A protein surface that mixes charged and polar side chains with aromatic rings and loops rich in proline and glycine poses a chemical problem: a binder has to cover the nonpolar parts without stranding polar groups away from water or a partner. The target here, a pyridoxamine 5'-phosphate oxidase family protein from the Terrabacteria group, presents such a surface.

Target sequence: MSEEQDDQIRPKPERPHLAEGYGVDRTKVEGMLPWSKVCDLMTTSRNYWIGTTRPDGRPHAMPLWGVWLDEAFYFGTNRNSRKGRNLAANPELVVHLESGDEVVIFEGQAEEVTAKAILSKITQAYATKYAGFDPNPEGGPPEAIYYRLRPKVAYAWLENDFVASATRWHFDSTP

The starting design is an 80-residue minibinder: SLDEKYEKYIELVFKNKDQIDVDNLRFAIWALKMLMKNNPDKKKKYKKMYKKLKKILENFRFIDDDDKEYAESLLKKLEQ

Computed backbone of the complex, before any changes:
């Protein structure tokens, strides 16, 4: 089933809202990256970066492991970690790839995942990807938590083809 | 059994110490706590695991001081 048929809320790609000096024409669609490219990059990447906000407003950045499933990003953490405490107070986050050459950036809110069917799928994907590791194995500490990020805004571009490739998605539930 | 899963996880961390993230390390410490609590008759075995985890923690590259402090506090509770 195609992504467009699954929820009918994935928007068309658009140009990022950049300053005029970058030369990006928001009306031209030639060269924009397809969403499938974003999915491929998210699937094949091993490490990611997460940005969260401390209670005093200072940013926090952290590399982490995670899995891309059904067009959402999942990761496990501990409620008492810095990122866990940040997300409990403010669920806004950024997740992005390591590369500045093939860029993907997601903005959105972290949602706690508790449904057993989803947790089983995450655990299986994680173990396959990370040499049998599961960040929250059965019988783990009560502080263990899984989060899901469904992007509200996504960006992608290729550094060597920035003007032509720069692409933005604003996901539904209203701008 | 759950104890066997804990031991397997800790051994996996030992084998992959250069490729783990901070949450793997934290779970391994917690798993060892549970093993020691559940099996007081195996103290010698778990002391060896403790020493290995302590060495891994000392060499682990923490980005955030809060995460380091929390992991260290968890490990120190096992010295009781």
């Amino acid at each position: 089933m195609s992504e467009e048929q699954d929820d009918q809320i994935r928007p068309k790609p658009e140009r990022p809202h950049l300053a005029e000096g970058y030369g990006v024409d928001r009306t031209k669609v030639e060269g924009m990256l397809p969403w499938s490219k974003v999915c491929d990059l998210m699937t094949t990447s091993r490490n990611y970066w997460i940005g969260t906000t401390r209670p005093d407003g200072r940013p926090h950045a952290m590399p982490l492991w995670g899995v891309w499933l059904d067009e959402a990003f999942y990761f496990g953490t501990n409620r008492n970690s810095r990122k866990g405490r940040n997300l409990a107070a403010n669920p806004e986050l950024v997740v992005h790839l390591e590369s500045g050459d093939e860029v993907v950036i997601f903005e959105g809110q972290a949602e706690e995942v508790t449904a057993k069917a989803i947790l089983s799928k995450i655990t299986q994907a994680y173990a396959t990807k990370y040499a049998g590791f599961d960040p929250n194995p059965e019988g783990g500490p009560p502080e263990a938590i899984y989060y899901r990020l469904r992007p509200k805004v996504a960006y992608a571009w290729l550094e060597n083809d920035f003007v032509a490739s720069a692409t933005r998605w604003h996901f539904d539930s209203t701008p | 059994s759950l104890d066997e899963k804990y031991e397997k996880y800790i051994e996996l961390v030992f084998k992959n110490k250069d490729q783990i993230d901070v949450d793997n390390l934290r779970f391994a410490i917690w798993a060892l706590k549970m093993l020691m609590k559940n099996n007081p008759d195996k103290k010698k075995k778990y002391k060896k695991m403790y020493k290995k985890l302590k060495k891994i923690l000392e060499n682990f590259r923490f980005i955030d001081d809060d995460d380091k402090e929390y992991a260290e506090s968890l490990l120190k509770k096992l010295e009781q």

All structures and binding outcomes here are computed rather than measured.

## I to E at position 63

This variant is predicted to leave affinity about the same. Neither the nonpolar isoleucine nor the acidic glutamate in this binder loop yields a reliable placement on the target, so there are no contacts to compare. The starting design stays.

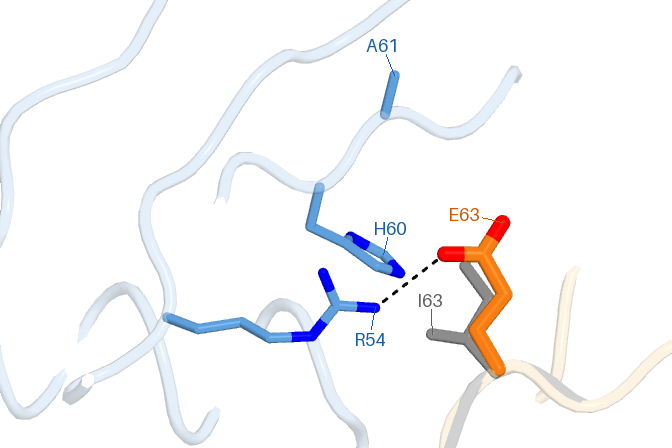
I to E at position 63 near target R54, H60 and A61, with the old binder laid onto the new pose, the old side chain gray, the new one orange and target residues blue. In every panel, a dashed line is a polar contact in that particular model; only those that persist from model to model count as bonds in the text.

## Y to T at position 9

With Y to T at position 9, the modelled hold is neither appreciably tighter nor looser. The binder's placement remains uncertain, so removing this helix 1 ring says little about its value in a settled interface. Y9 is retained.

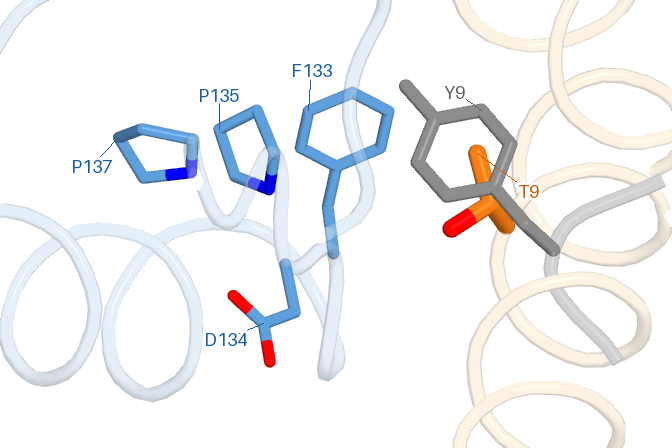
Y to T at position 9, with target F133, D134, P135 and P137.

## R to F at position 26

When this substitution is applied, predicted binding strengthens greatly. The binder now takes a definite position, with F26 in helix 2 resting against target N78 and S81. A flat ring can lie against polar residues, and losing arginine may also relieve repulsion from the target's nearby R82 and K83. This becomes the best design so far.

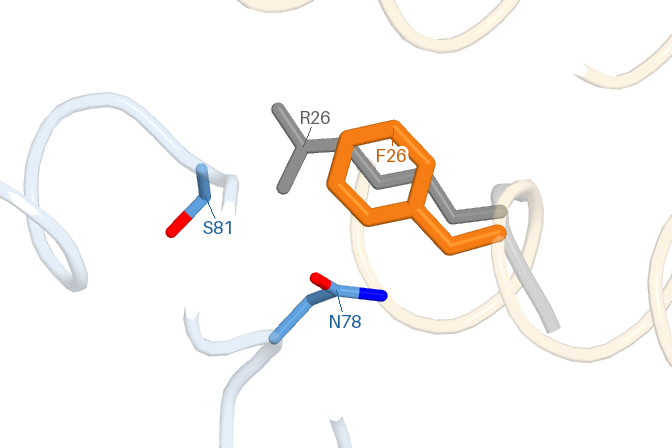
R to F at position 26, with target N78 and S81.

## D to W at position 67

The prediction for this substitution is sharply reduced binding. In binder helix 4, D67 sits against target S81 and hydrogen-bonds to the backbone of target R82; with tryptophan, the binder can no longer be placed reliably. A small carboxylate suits a backbone NH near the start of a helix, a role that a bulky indole probably cannot fill. D67 stays.

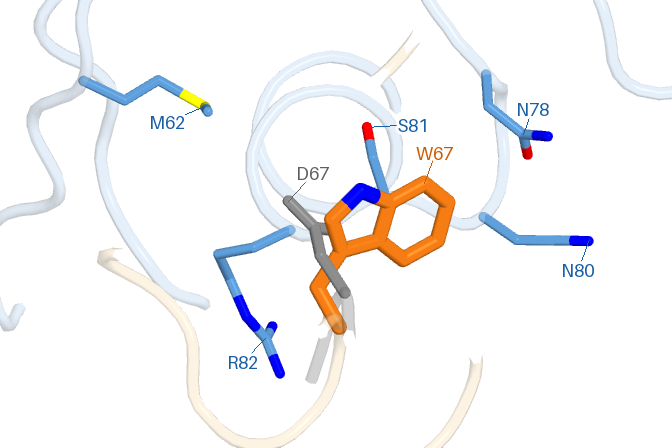
D to W at position 67, with target M62, N78, N80, S81 and R82.

## D to Y at position 67 and Y to H at position 70

Against this variant, the best design so far has a large predicted advantage. Y67 lies against target N78 and S81 but loses aspartate's hydrogen bond to the target R82 backbone. Further along helix 4, Y70 contacts target N78 and hydrogen-bonds to target N80, whereas H70 finds no lasting partner.

Binder D64 picks up the R82 backbone bond but releases target H60, and binder D23 loses its bond to the target N78 backbone. Either substitution could be responsible, and neither is kept.

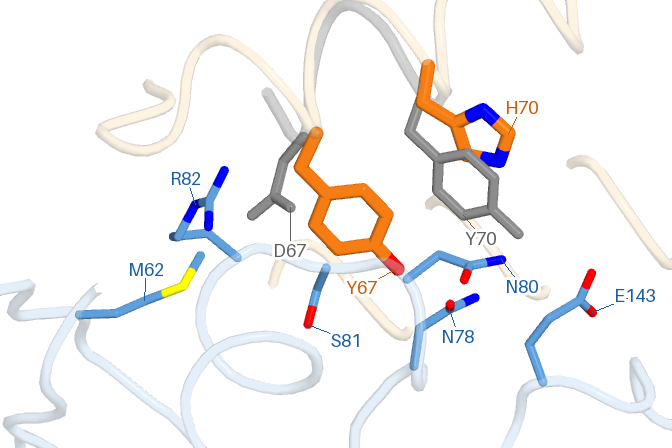
D to Y at position 67 and Y to H at position 70, with target residues including N78, N80, S81 and R82.

## N to W at position 24

This variant is expected to be less able to bind. N24, in helix 2, touches target F133, and tryptophan extends that reach to target W65 and P135. However, binder V13 loses contact with F133, and binder W30 loses its hydrogen bond to the target G139 backbone. The larger ring seems to win its contacts at the expense of others, and N24 stays.

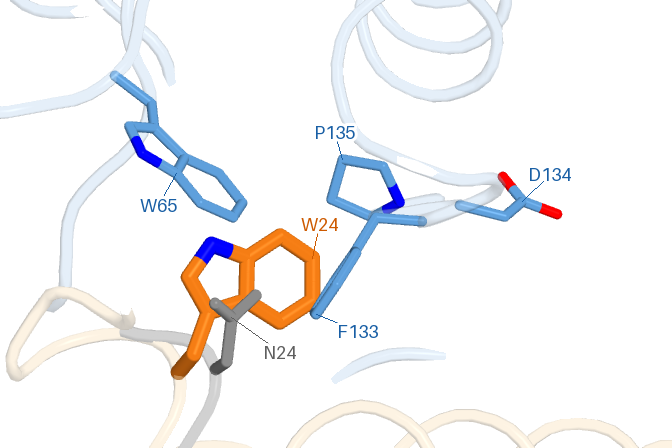
N to W at position 24, with target W65, F133, D134 and P135.

## N to D at position 16 and Y to S at position 70

This variant is predicted to lower affinity greatly. Beforehand, N16 in helix 1 meets target F133, and Y70 engages target N78 and N80; afterwards, no dependable arrangement emerges. Serine is probably too short to replace tyrosine, although a new charge beside F133 could also contribute. Both substitutions are dropped.

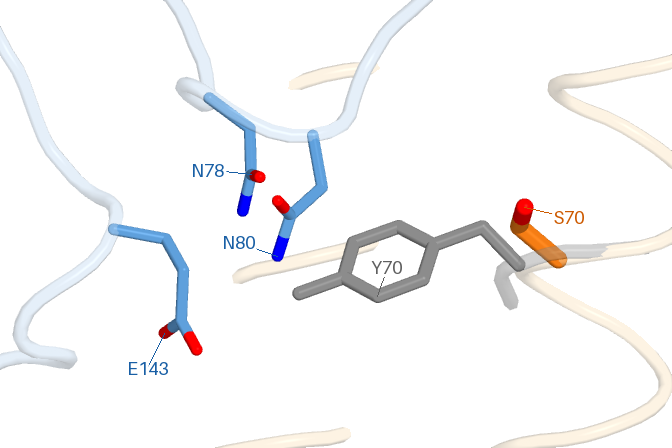
Y to S at position 70, with target N78, N80 and E143.

## V to K at position 22

The computed effect of this substitution is a looser hold. V22, in helix 2, only grazes target K83. Lysine reaches target M62 but brings its positive charge close to K83, which probably repels it. Binder D23 also loses its packing and hydrogen bond with target T77, while binder W30 trades a hydrogen bond for packing at target G139. V22 is retained.

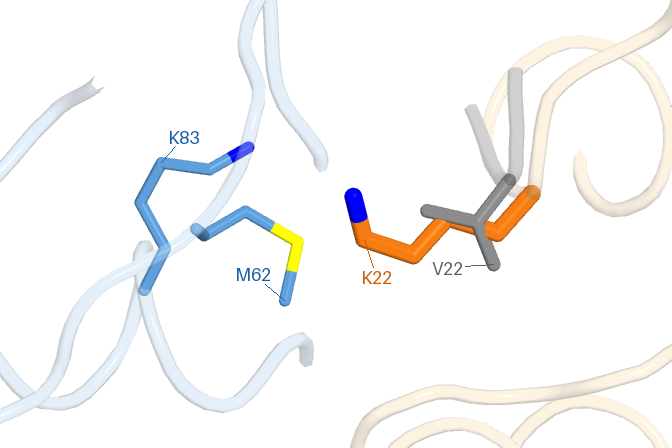
V to K at position 22, with target M62 and K83.

## K to E at position 77

With this substitution applied, binding is expected to strengthen. Neither side chain at this helix 4 position makes persistent contact with the target, so direct contacts do not explain the gain. Elsewhere, binder Y9 and F27 settle against target D134 and P135 respectively, and binder W30 loses its bond to the target G139 backbone. A longer-range charge effect is one possibility. E77 joins F26 in the best design so far.

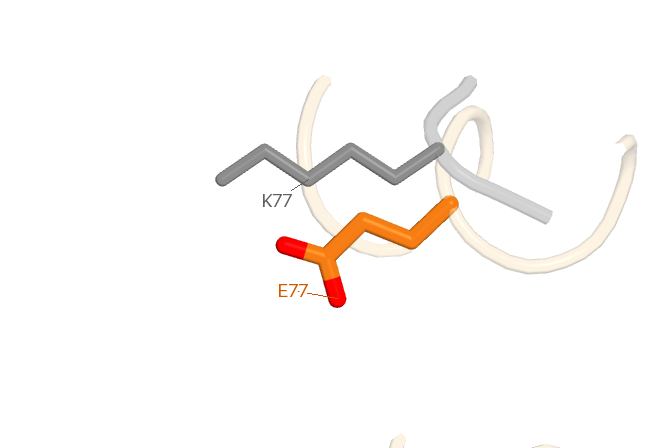
K to E at position 77, with no target residue close enough to be drawn.

## N to E at position 16, F to I at position 27 and F to N at position 62

Together, these substitutions are predicted to enhance binding. E16 rests on target F133, which N16 now only brushes. I27, in helix 2, covers target P135, P137 and P141 as phenylalanine does, suggesting that these prolines do not require an aromatic partner. In the binder loop, N62 lightly meets target M62, where F62 has no consistent contact.

Binder K5 gains a salt bridge with target E138, while binder D66 loses one with target R85 and binder I63 leaves target M62. No single substitution can be credited, and all are carried forward.

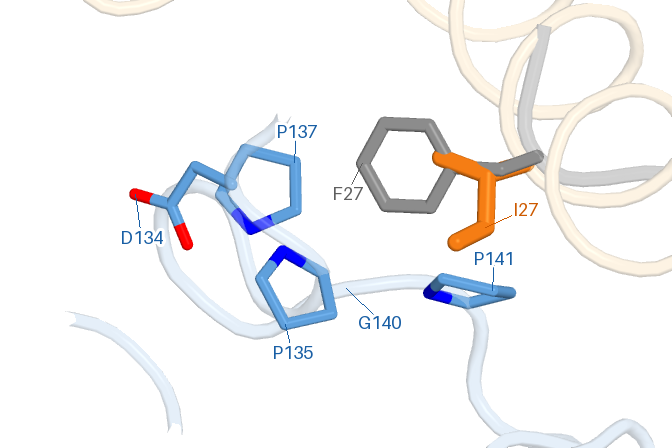
F to I at position 27, with target D134, P135, P137, G140 and P141.

## V to A at position 13 and E to Y at position 16

Compared with the best design so far, the predicted advantage goes to this variant. In helix 1, alanine retains only a trace of valine's contact with target F133, while Y16 spans both F133 and target A131. The smaller residue may make room for the ring one turn away, though their effects are not separated.

New hydrogen bonds link binder Y9 to the target D134 backbone and binder N24 to target Y126. Contacts from binder L2 and K5 to target E138 disappear, as does that from binder N24 to target W65. Both substitutions are kept.

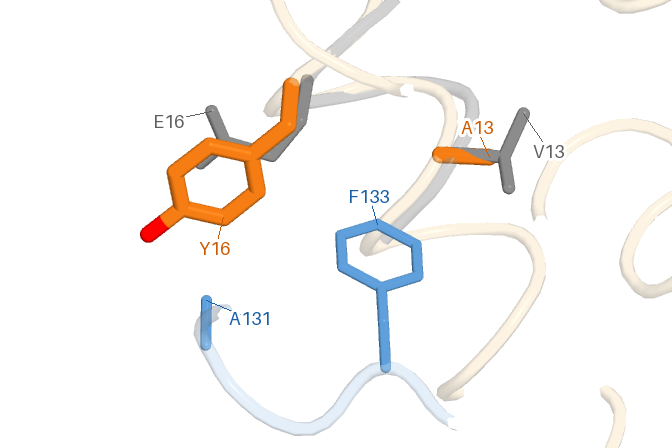
E to Y at position 16 and V to A at position 13, with target A131 and F133.

## D to S at position 64

This variant is expected to bind about as well as the best design so far. Loop residue D64 hydrogen-bonds to target H60, whereas serine merely skims target H60, M62 and R82. The backbone bond from binder Q19 to target W65 also goes. These bonds may add little overall, since polar groups can bond to water instead. D64 stays.

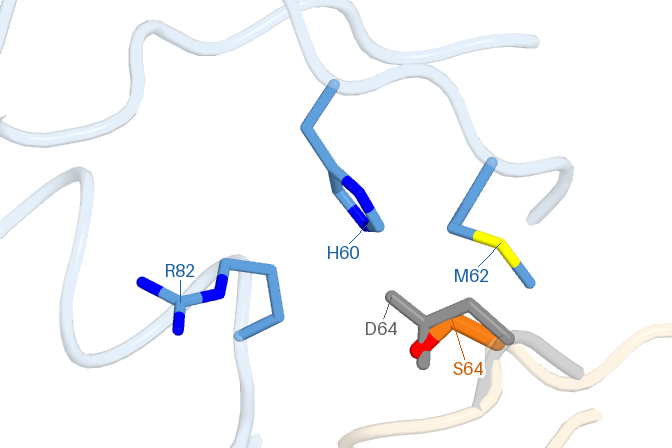
D to S at position 64, with target H60, M62 and R82.

## Q to F at position 19 and I to L at position 27

This variant is predicted to be strongly affinity-lowering. Loop residue Q19 bonds through its backbone to target W65, but F19 makes only glancing contact with target N47 and W65. L27 keeps target P135 and P141 while exchanging P137 for F133.

Despite some new contacts, helix 1 appears displaced: binder L12 leaves target G132, and binder Y16 moves from target A131 and F133 to W65. That shift may explain the loss, but cannot be assigned to either substitution alone. Neither is kept.

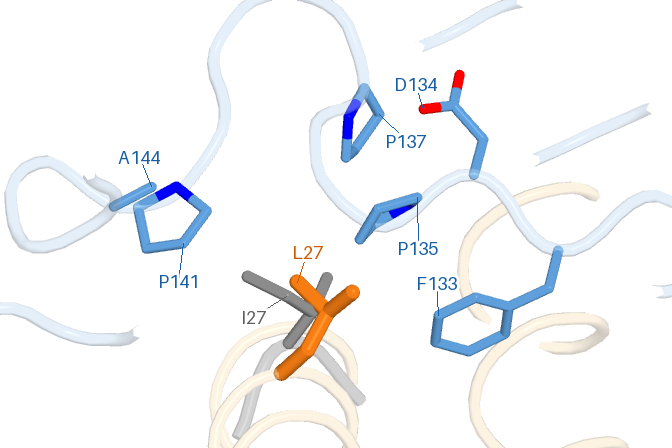
I to L at position 27, with target residues including F133, P135, P137 and P141.

## A to V at position 13, Y to E at position 16 and V to S at position 22

These substitutions loosen the modelled hold. V13 and E16 restore an earlier pairing, both touching target F133 but giving up the contact with target A131. S22, like valine, hardly reaches target K83. Binder Y9 loses its bond to the target D134 backbone, and binder D21 and D23 lose packing with target W65 and G76 respectively. This fits a preference for A13 with Y16, though serine may share the blame. The variant is set aside.

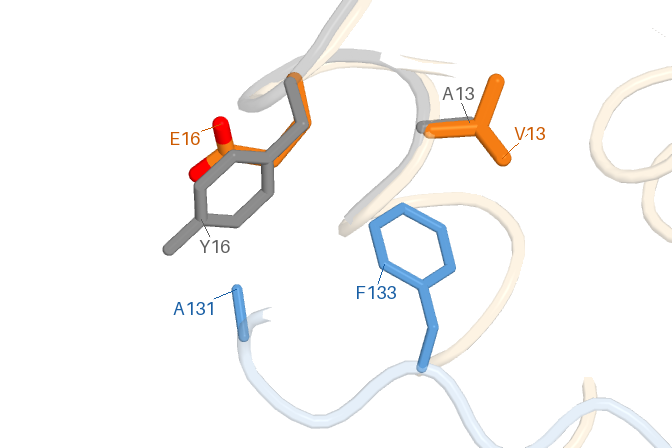
Y to E at position 16 and A to V at position 13, with target A131 and F133.

## D to P at position 67

When proline replaces this aspartate, predicted binding weakens. The contact with target S81 and the bond to the target R82 backbone vanish from this position, and proline forms nothing stable in their place. Binder D65 takes over the backbone bond and binder D64 pairs with target R54, but binder F26 slips off target S81. The rearrangement apparently fails to compensate, and D67 stays.

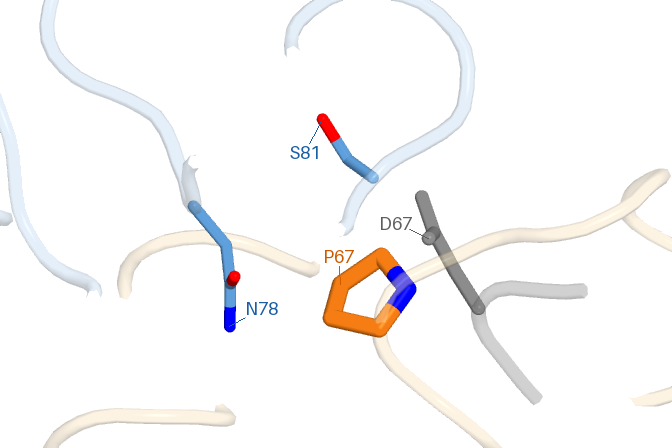
D to P at position 67 near target N78 and S81, with the old binder laid onto the new pose.

## The resulting design and what the target favors

The overall best design carries A13, Y16, F26, I27, N62 and E77. It is predicted to bind far better than the start, with a confidently modelled interface.

Final sequence: SLDEKYEKYIELAFKYKDQIDVDNLFIAIWALKMLMKNNPDKKKKYKKMYKKLKKILENFRNIDDDDKEYAESLLKELEQ

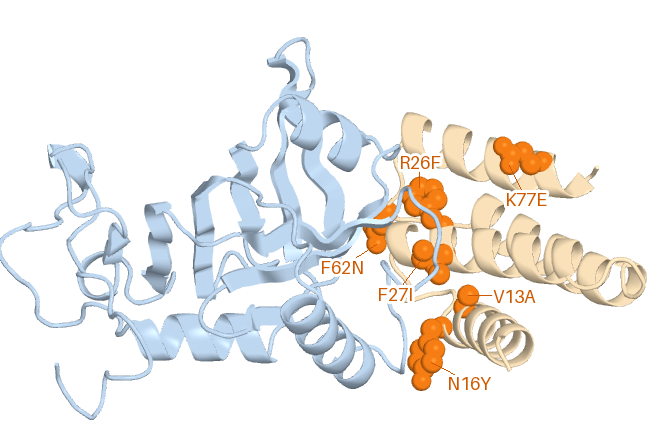
The whole final complex, with the target pale blue, the binder pale orange and side chains that differ from the start as orange spheres.

The predictions favor aromatic and aliphatic cover for the target loop from A131 to P141. Binder Y9, L12, Y16 and I20 surround target F133, with Y16 favored in combination with a small A13. Binder I27 lies over the prolines, and binder W30 covers target G139 to P141. At the target's N78 to S81 stretch, rings are favored again: phenylalanine at binder position 26 and probably tyrosine at 70, although the latter is never changed alone.

Compact polar side chains supply much of the rest. Binder D21 bonds to the target W65 backbone, D23 to target T77 and K83, and N24 to target Y126 and the D134 backbone. Binder D66 forms a salt bridge with target R82, whose backbone binder D67 engages. Binder position 64 tolerates serine, and 77 favors glutamate over lysine without steady contact.

The predictions argue against tryptophan at binder position 24, lysine at 22 beside target K83, a bulky ring or proline at 67, and F19 combined with L27. They favor substitutions that add contact while preserving the packing around target F133 and the hydrogen bonds to target T77, N80 and R82.